Student: The target is a ferrous iron transporter FeoA-like domain-containing protein from Bacillales: MASTSCSLLRLQPGSTGSIHRIEGMNPILRRRLADLGVSEGVMIRLKGKGPFLGPITLECNGQLFAIRRKEASMIEVNVS

The starting antibody Fv, numbered sequentially along each chain, is: VH: EVQLVQSGAEVKKPGASVKVSCKASGYTSSASVVYWVRQAPGQGLEWIGEILVSTGDTNFNEKFKSRATLTVDTSTSTAYLELSSLRSEDTAVYYCARTYEKDYWGQGTLVTVSS VL: DIQMTQSPSSLSASVGDRVTITCKASQNIYNYLAWFQQKPGKAPKGLIYSASKLASGVPSRFSGSGSGTDFTLTISSLQPEDFATYYCQQDYGGDATFGQGTKVEIK

Predicted starting complex, target first:
Amino acid sequence: MASTSCSLLRLQPGSTGSIHRIEGMNPILRRRLADLGVSEGVMIRLKGKGPFLGPITLECNGQLFAIRRKEASMIEVNVS
Amino acid sequence: EVQLVQSGAEVKKPGASVKVSCKASGYTSSASVVYWVRQAPGQGLEWIGEILVSTGDTNFNEKFKSRATLTVDTSTSTAYLELSSLRSEDTAVYYCARTYEKDYWGQGTLVTVSS
Amino acid sequence: DIQMTQSPSSLSASVGDRVTITCKASQNIYNYLAWFQQKPGKAPKGLIYSASKLASGVPSRFSGSGSGTDFTLTISSLQPEDFATYYCQQDYGGDATFGQGTKVEIK
């Protein structure tokens, strides 16, 4: 059984992945994401990518939120 | 419809600081990113950095990281770029930009640094 | 950091010509590539995002292609209003690096 991981930025809008790890993120933002239920092993959906440096819209545990491409790049997801 | 209006032209001496404002009118999303770009005379575009409106979190071009500050005042829908320790090579037109369904740009602010 | 290199630096063309501008990234940026148009004295305007997606209101004579490190902007039939400077920009690495620009001039 082979599993792969990639940056959250590699997902297509509408697809999901399970969070493999979050690395390099500002501790305050990391804690806020954890409060939203965003942690390793949790399913996350990429809802949309804004054009021209627009924000990345995510859904986790039924909650919608936005982050920048920099933060999205710090979230690694498992792709099955 | 979104419009971004920037503060007026500035003339500064080397070593000073400048603060450029960028006020949004029309509806805007709290999930938006405001980013800043400059253009020296006769030169190309240079990305300075960006700020996420909802959190105030910033990200900078390493070239500017030690001298640039980005802030947002949500009560007035105004973003600010402050650049310190100015040098003559900082002479440029400074643009703010905001993205929703398309890119929206301010009109530019000329900052001239001369002794 | 990710460096973006455009070619050519400038070109001269006539109305009706097909114009091709290229952009190379110093590392894989997948499809995180945008193209901007800028006319003298004006702010830039987004044309293409995600390498090939046309921004709202942009004429269909503009198209983008490529992925990875090599990208192309094509203007299929140059119009008088297309004389401008064009910039590519990567938005993959968290820093948003522009190419140096390509000036398109009327012949």

Tutor: All structures and binding changes here are computed predictions, with nothing measured at the bench.

Student: Light-chain framework Tyr49 rests against target Pro51 and Phe52. Does Y49L make the binder less sticky?

Tutor: Yes, it is predicted to be less sticky. Leucine reaches both residues, but heavy-chain Thr99 loses several contacts with that stretch. A flat ring may support this target loop better.

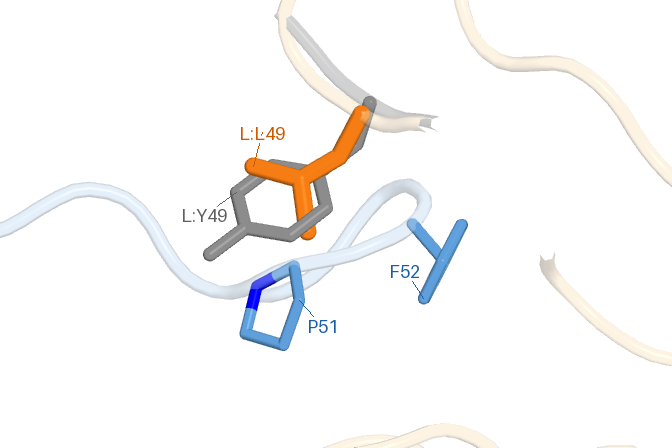
Light-chain Y49L by target Pro51 and Phe52, with the old side chain gray, the new orange and the target blue. These views use one predicted model apiece and draw its polar contacts as dashes; the description keeps to bonds found in a majority of the models.

Student: Heavy-chain Ala31 grazes target Pro55 and Ala66, and heavy-chain Asp103 meets target Phe52. Which way do A31L and D103Q together push binding?

Tutor: Upward in the prediction, making this the running best. Leu31 covers target Leu64, Phe65 and Ala66, while Gln103 hydrogen-bonds to the target's Phe52 backbone. Added nonpolar contact or removing a charge beside the ring could each help.

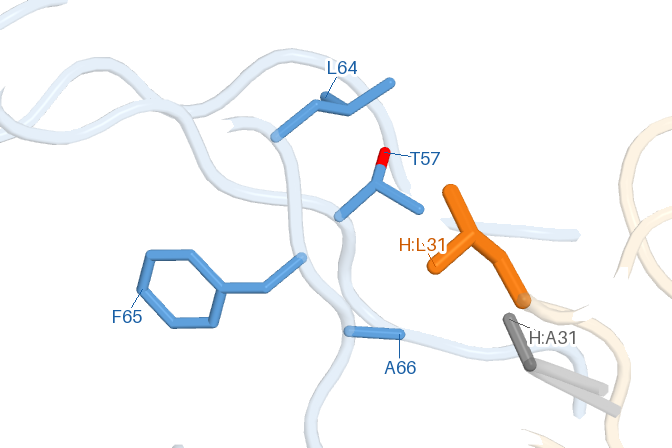
Heavy-chain A31L with target Thr57, Leu64, Phe65 and Ala66.

Student: Heavy-chain Tyr35, in CDR-H1, touches target Leu53. Would Y35W hurt the grip?

Tutor: Yes, predicted binding weakens. Tryptophan also reaches target Phe52, but three hydrogen bonds to the target disappear elsewhere, suggesting its bulk displaces neighbors.

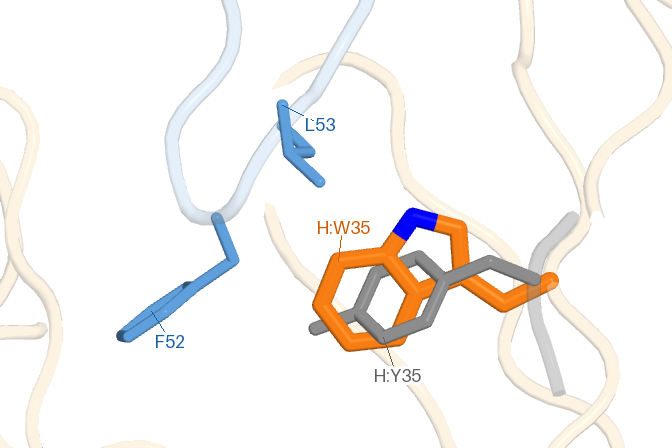
Heavy-chain Y35W with target Phe52 and Leu53.

Student: Heavy-chain Leu52 lies along target Ala66, Ile67 and Arg68, and heavy-chain Tyr100 against target Pro55. Can I order L52I with Y100E without losing binding?

Tutor: No, binding is expected to drop. Ile52 misses target Ala66, and Glu100 leaves Pro55, only brushing target Gly50 and Pro51. Either loss of packing could be responsible.

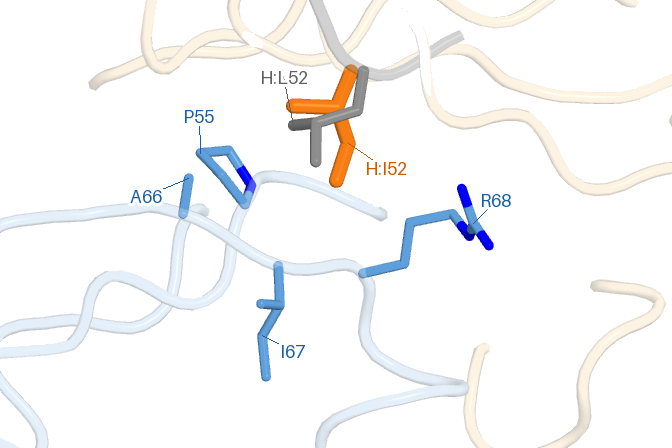
Heavy-chain L52I with target Pro55, Ala66, Ile67 and Arg68.

Student: Heavy-chain Leu31 covers target Leu64 through Ala66, and heavy-chain Tyr35 meets target Leu53. Is a candidate with L31G and Y35L less sticky?

Tutor: No, it is modelled as about equally sticky, so the running best stands. Leu35 keeps target Leu53, while Gly31 gives up most of its patch. That patch may be dispensable, unless the mutations offset each other.

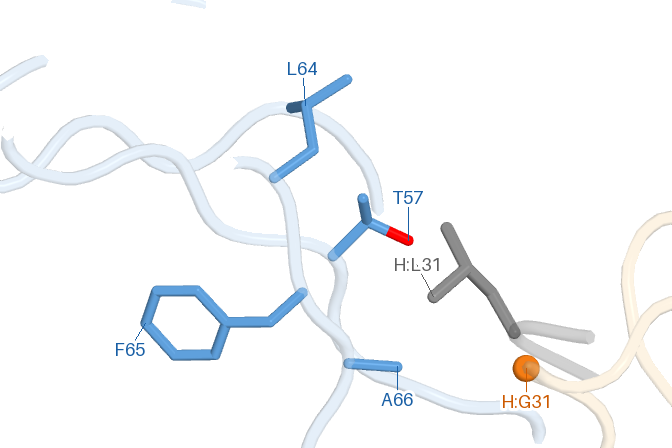
Heavy-chain L31G with target Thr57, Leu64, Phe65 and Ala66.

Student: Heavy-chain Gln103, in CDR-H3, touches target Phe52 and bonds to its backbone. In which direction does Q103L move binding?

Tutor: Upward, the predictions say, and it is carried forward. Leucine gives up the hydrogen bond but stays against the ring, and heavy-chain Thr99 gains a bond to the target's Pro51 backbone. A nonpolar neighbor probably suits phenylalanine better.

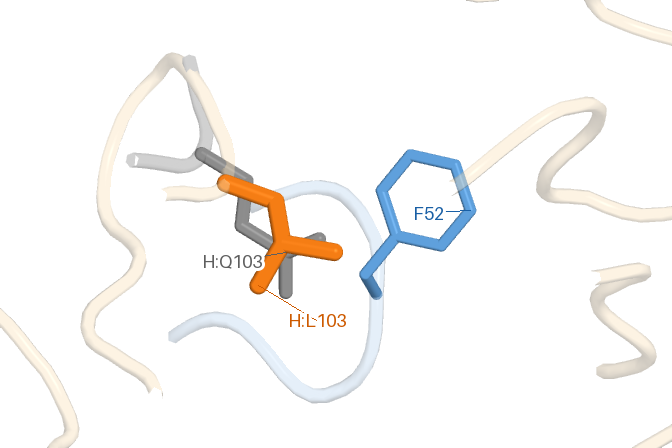
Heavy-chain Q103L with target Phe52.

Student: Light-chain Ala34, in CDR-L1, also contacts target Phe52. Would A34N loosen the hold?

Tutor: No, it should improve predicted binding, and it joins the running best. Asparagine touches the same residue, so the contacts don't explain the gain. A modestly larger side chain may fit more snugly.

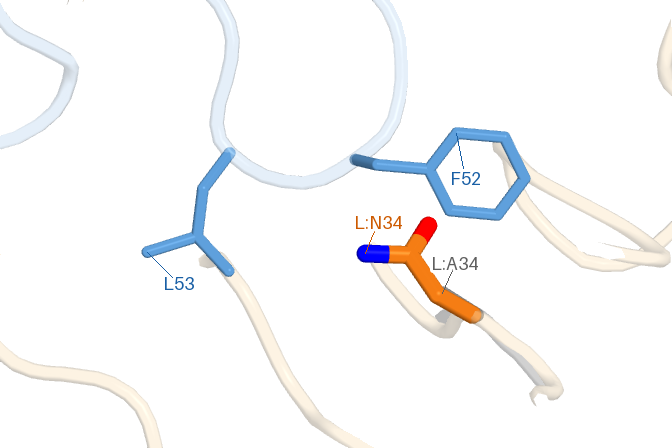
Light-chain A34N with target Phe52 and Leu53.

Student: Heavy-chain Tyr35 now bonds to the target's Phe52 backbone besides touching Leu53. Can I safely order Y35L alone?

Tutor: Yes, computed binding holds about steady, though the running best keeps tyrosine. Leucine retains target Leu53 without the hydrogen bond, so nonpolar contact seems sufficient.

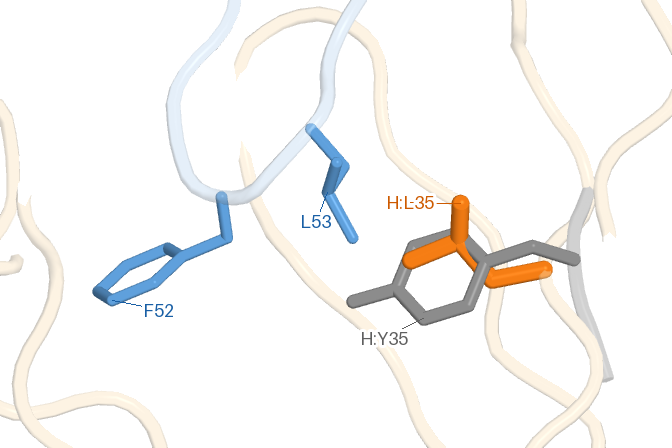
Heavy-chain Y35L with target Phe52 and Leu53.

Student: Light-chain Tyr32 touches target Leu9 and Arg69, and hydrogen-bonds to Lys49 and the Leu9 backbone. Does Y32M reduce stickiness?

Tutor: No, the prediction is much the same, and tyrosine stays. Methionine lies against target Leu9 and Arg10 with neither bond. Those bonds may add little, or the new packing may compensate.

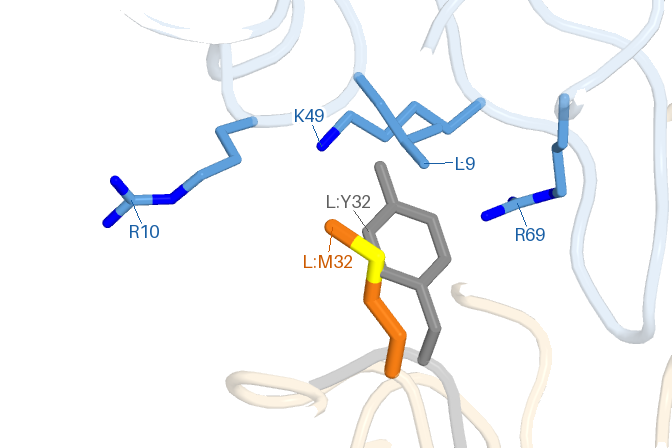
Light-chain Y32M with target Leu9, Arg10, Lys49 and Arg69.

Student: Heavy-chain Leu31 covers target Leu64 through Ala66, and heavy-chain Leu52 covers Ala66 through Arg68. Where do L31W and L52Y together send binding?

Tutor: Downward, in the model. Trp31 loses target Phe65, while Tyr52 trades target Ala66 for Pro55 and a bond to the Arg69 backbone. Heavy-chain Tyr35 loses its hydrogen bond too. The larger rings may shift the fit, but neither can be singled out.

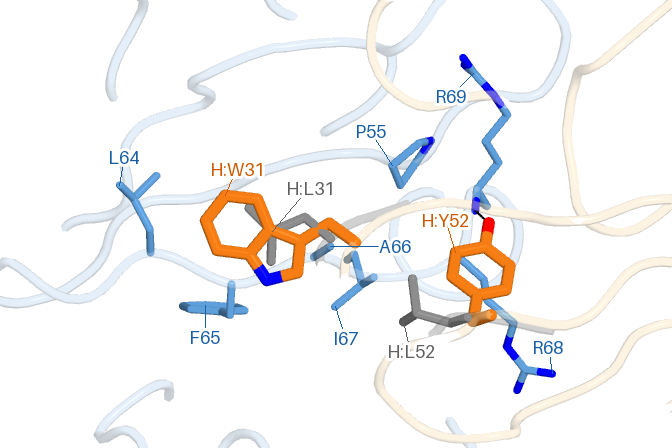
Heavy-chain L52Y and L31W with target Pro55 and Leu64 through Arg69.

Student: Heavy-chain Leu103 sits against target Phe52. Would L103R hurt the grip?

Tutor: Yes, weaker binding is predicted. Arginine still reaches the ring, but a charge is probably costly in this greasy spot.

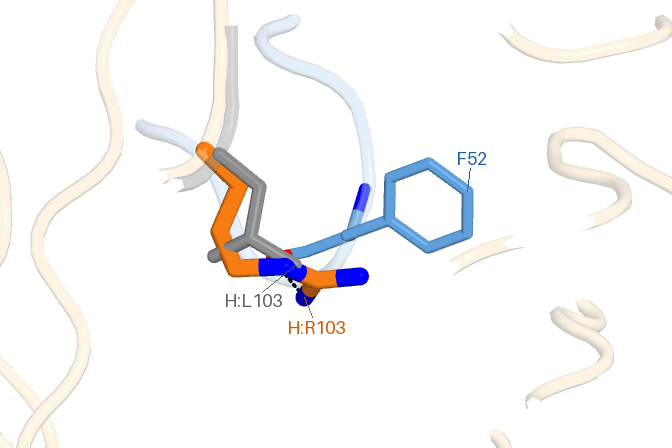
Heavy-chain L103R with target Phe52.

Student: Heavy-chain Thr58, in CDR-H2, makes a backbone hydrogen bond with target Arg68. Can I order T58V without worrying?

Tutor: Yes, predicted binding holds steady, leaving the running best unchanged. Valine keeps the bond, which presumably needs no particular side chain.

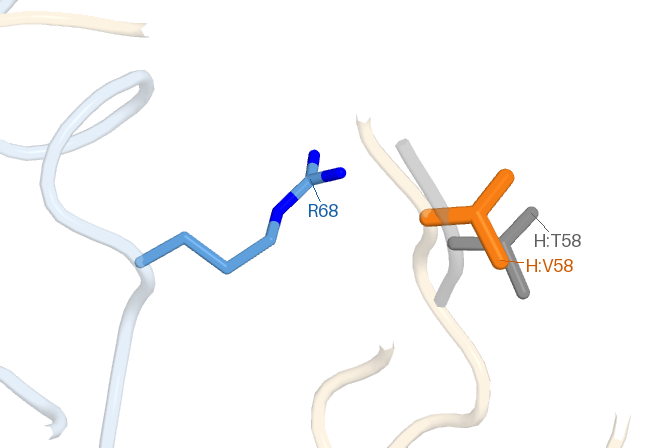
Heavy-chain T58V with target Arg68.

Student: Light-chain Asn34 borders target Phe52. Does N34F leave the binder less sticky?

Tutor: Yes, by prediction. Phenylalanine touches both target Phe52 and Leu53, but heavy-chain Tyr35 loses its hydrogen bond and light-chain Tyr32 leaves target Arg69. The ring likely overfills the space.

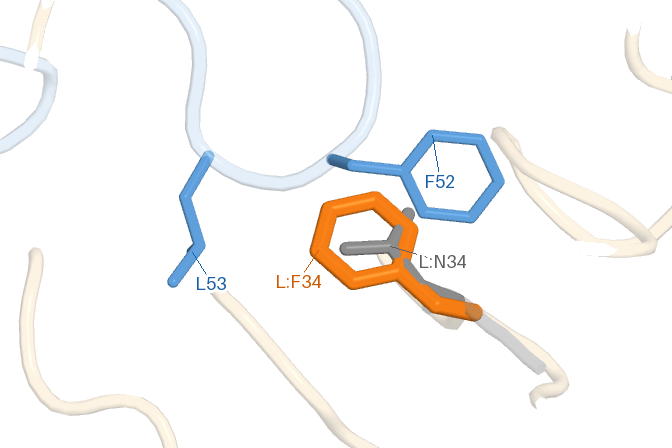
Light-chain N34F with target Phe52 and Leu53.

Student: Heavy-chain Leu52, in CDR-H2, spans target Ala66 through Arg68. Which way does L52R push binding?

Tutor: Downward, as computed. Arginine bonds to the target's Ile67 backbone, and heavy-chain Glu50 gains a salt bridge with target Arg68. But Arg52 puts its own positive charge near Arg68, and repulsion plus poorer packing may outweigh those gains.

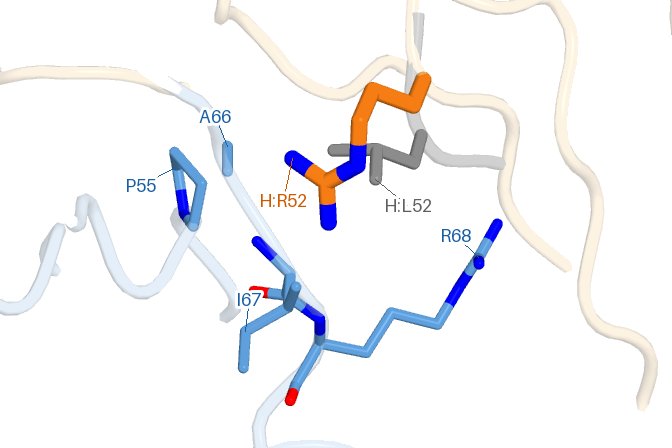
Heavy-chain L52R with target Pro55, Ala66, Ile67 and Arg68.

Student: Heavy-chain Tyr35 engages target Phe52 and Leu53, and light-chain Tyr49 meets target Pro51 and Phe52. Would heavy-chain Y35R with light-chain Y49F hurt the grip?

Tutor: Yes, predicted binding falls sharply. Phe49 keeps both contacts. Arg35 touches target Leu53 and bonds to its backbone, while heavy-chain Thr99 loses its bond to target Pro51. Burying a charge is a plausible cause, though this pair alone cannot establish it.

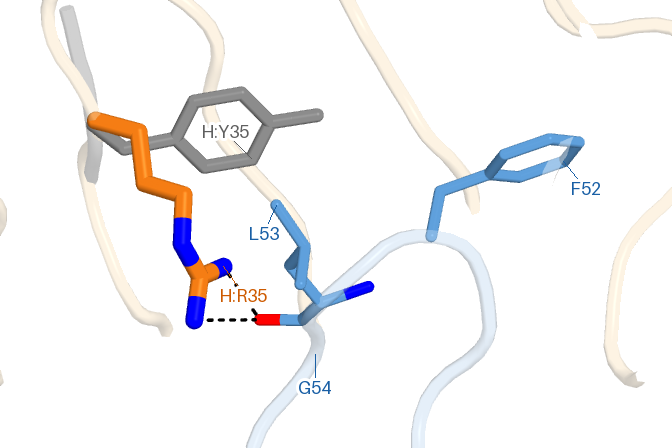
Heavy-chain Y35R with target Phe52, Leu53 and Gly54.

Student: Can I order light-chain Y49F alone, replacing the tyrosine against target Pro51 and Phe52, without losing binding?

Tutor: Yes, binding is expected to hold, though the running best keeps tyrosine. Both contacts persist, so the ring seems to matter more than the hydroxyl. This also points to heavy-chain Y35R as the main cause of that sharp fall.

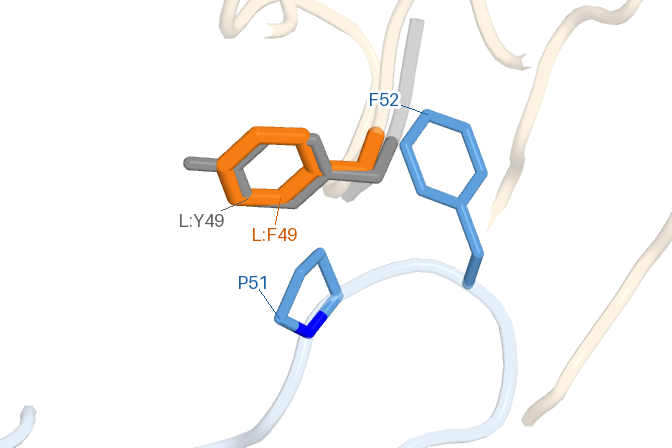
Light-chain Y49F with target Pro51 and Phe52.

Student: Heavy-chain Thr58 has that backbone bond to target Arg68. Does T58S make the binder less sticky?

Tutor: No, it is predicted to be about as sticky, and threonine remains. Serine preserves the bond just as valine does, consistent with a main-chain role.

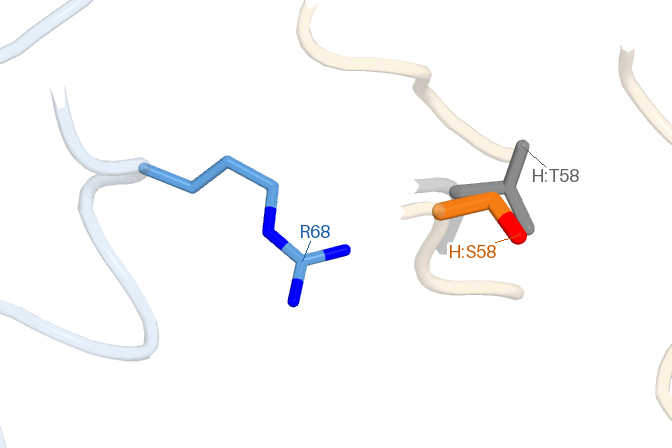
Heavy-chain T58S with target Arg68.

Student: And heavy-chain L52T, replacing the leucine along target Ala66 through Arg68: which direction?

Tutor: Downward, according to the model. Threonine only skims target Arg68, and heavy-chain Thr55 loses target Arg32. The shorter side chain probably cannot cover the strand.

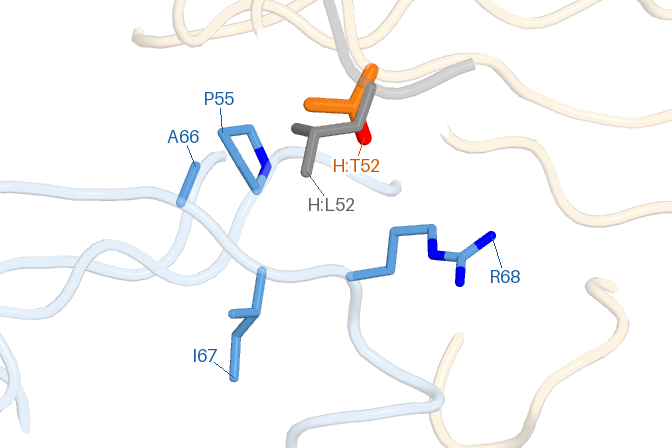
Heavy-chain L52T with target Pro55, Ala66, Ile67 and Arg68.

Student: Which design is best overall?

Tutor: The one with heavy-chain A31L and D103L and light-chain A34N, which has a confidently modelled interface and is predicted to bind far better than the start: VH: EVQLVQSGAEVKKPGASVKVSCKASGYTSSLSVVYWVRQAPGQGLEWIGEILVSTGDTNFNEKFKSRATLTVDTSTSTAYLELSSLRSEDTAVYYCARTYEKLYWGQGTLVTVSS VL: DIQMTQSPSSLSASVGDRVTITCKASQNIYNYLNWFQQKPGKAPKGLIYSASKLASGVPSRFSGSGSGTDFTLTISSLQPEDFATYYCQQDYGGDATFGQGTKVEIK

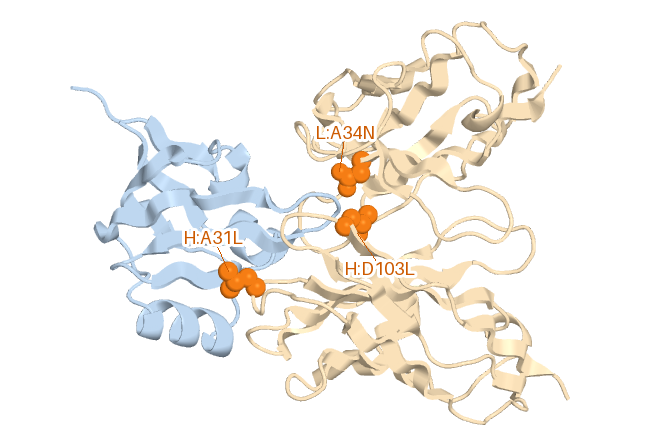
The final complex, with the target pale blue, the binder pale orange and side chains differing from the start as orange spheres.

Student: What does this target want from a binder?

Tutor: The predictions favor a snug, largely nonpolar pocket around target Phe52 and Leu53. That means leucine at heavy-chain 103, tyrosine or leucine at heavy-chain 35, an aromatic ring at light-chain 49 and the modestly sized asparagine at light-chain 34.

Along target Ala66 through Arg68, they favor leucine at heavy-chain 52 and a backbone bond from heavy-chain 58, where threonine, valine and serine all serve. Light-chain 32 accepts tyrosine or methionine, and the benefit of heavy-chain Leu31 remains uncertain. Nearby, heavy-chain Asp57 and light-chain Asp91 pair with target Arg32 and Arg69, though no mutation tests them.

The predictions disfavor arginine at heavy-chain 35, 52 and 103, a short side chain at heavy-chain 52, and oversized rings at heavy-chain 35 or light-chain 34, even when these add contacts.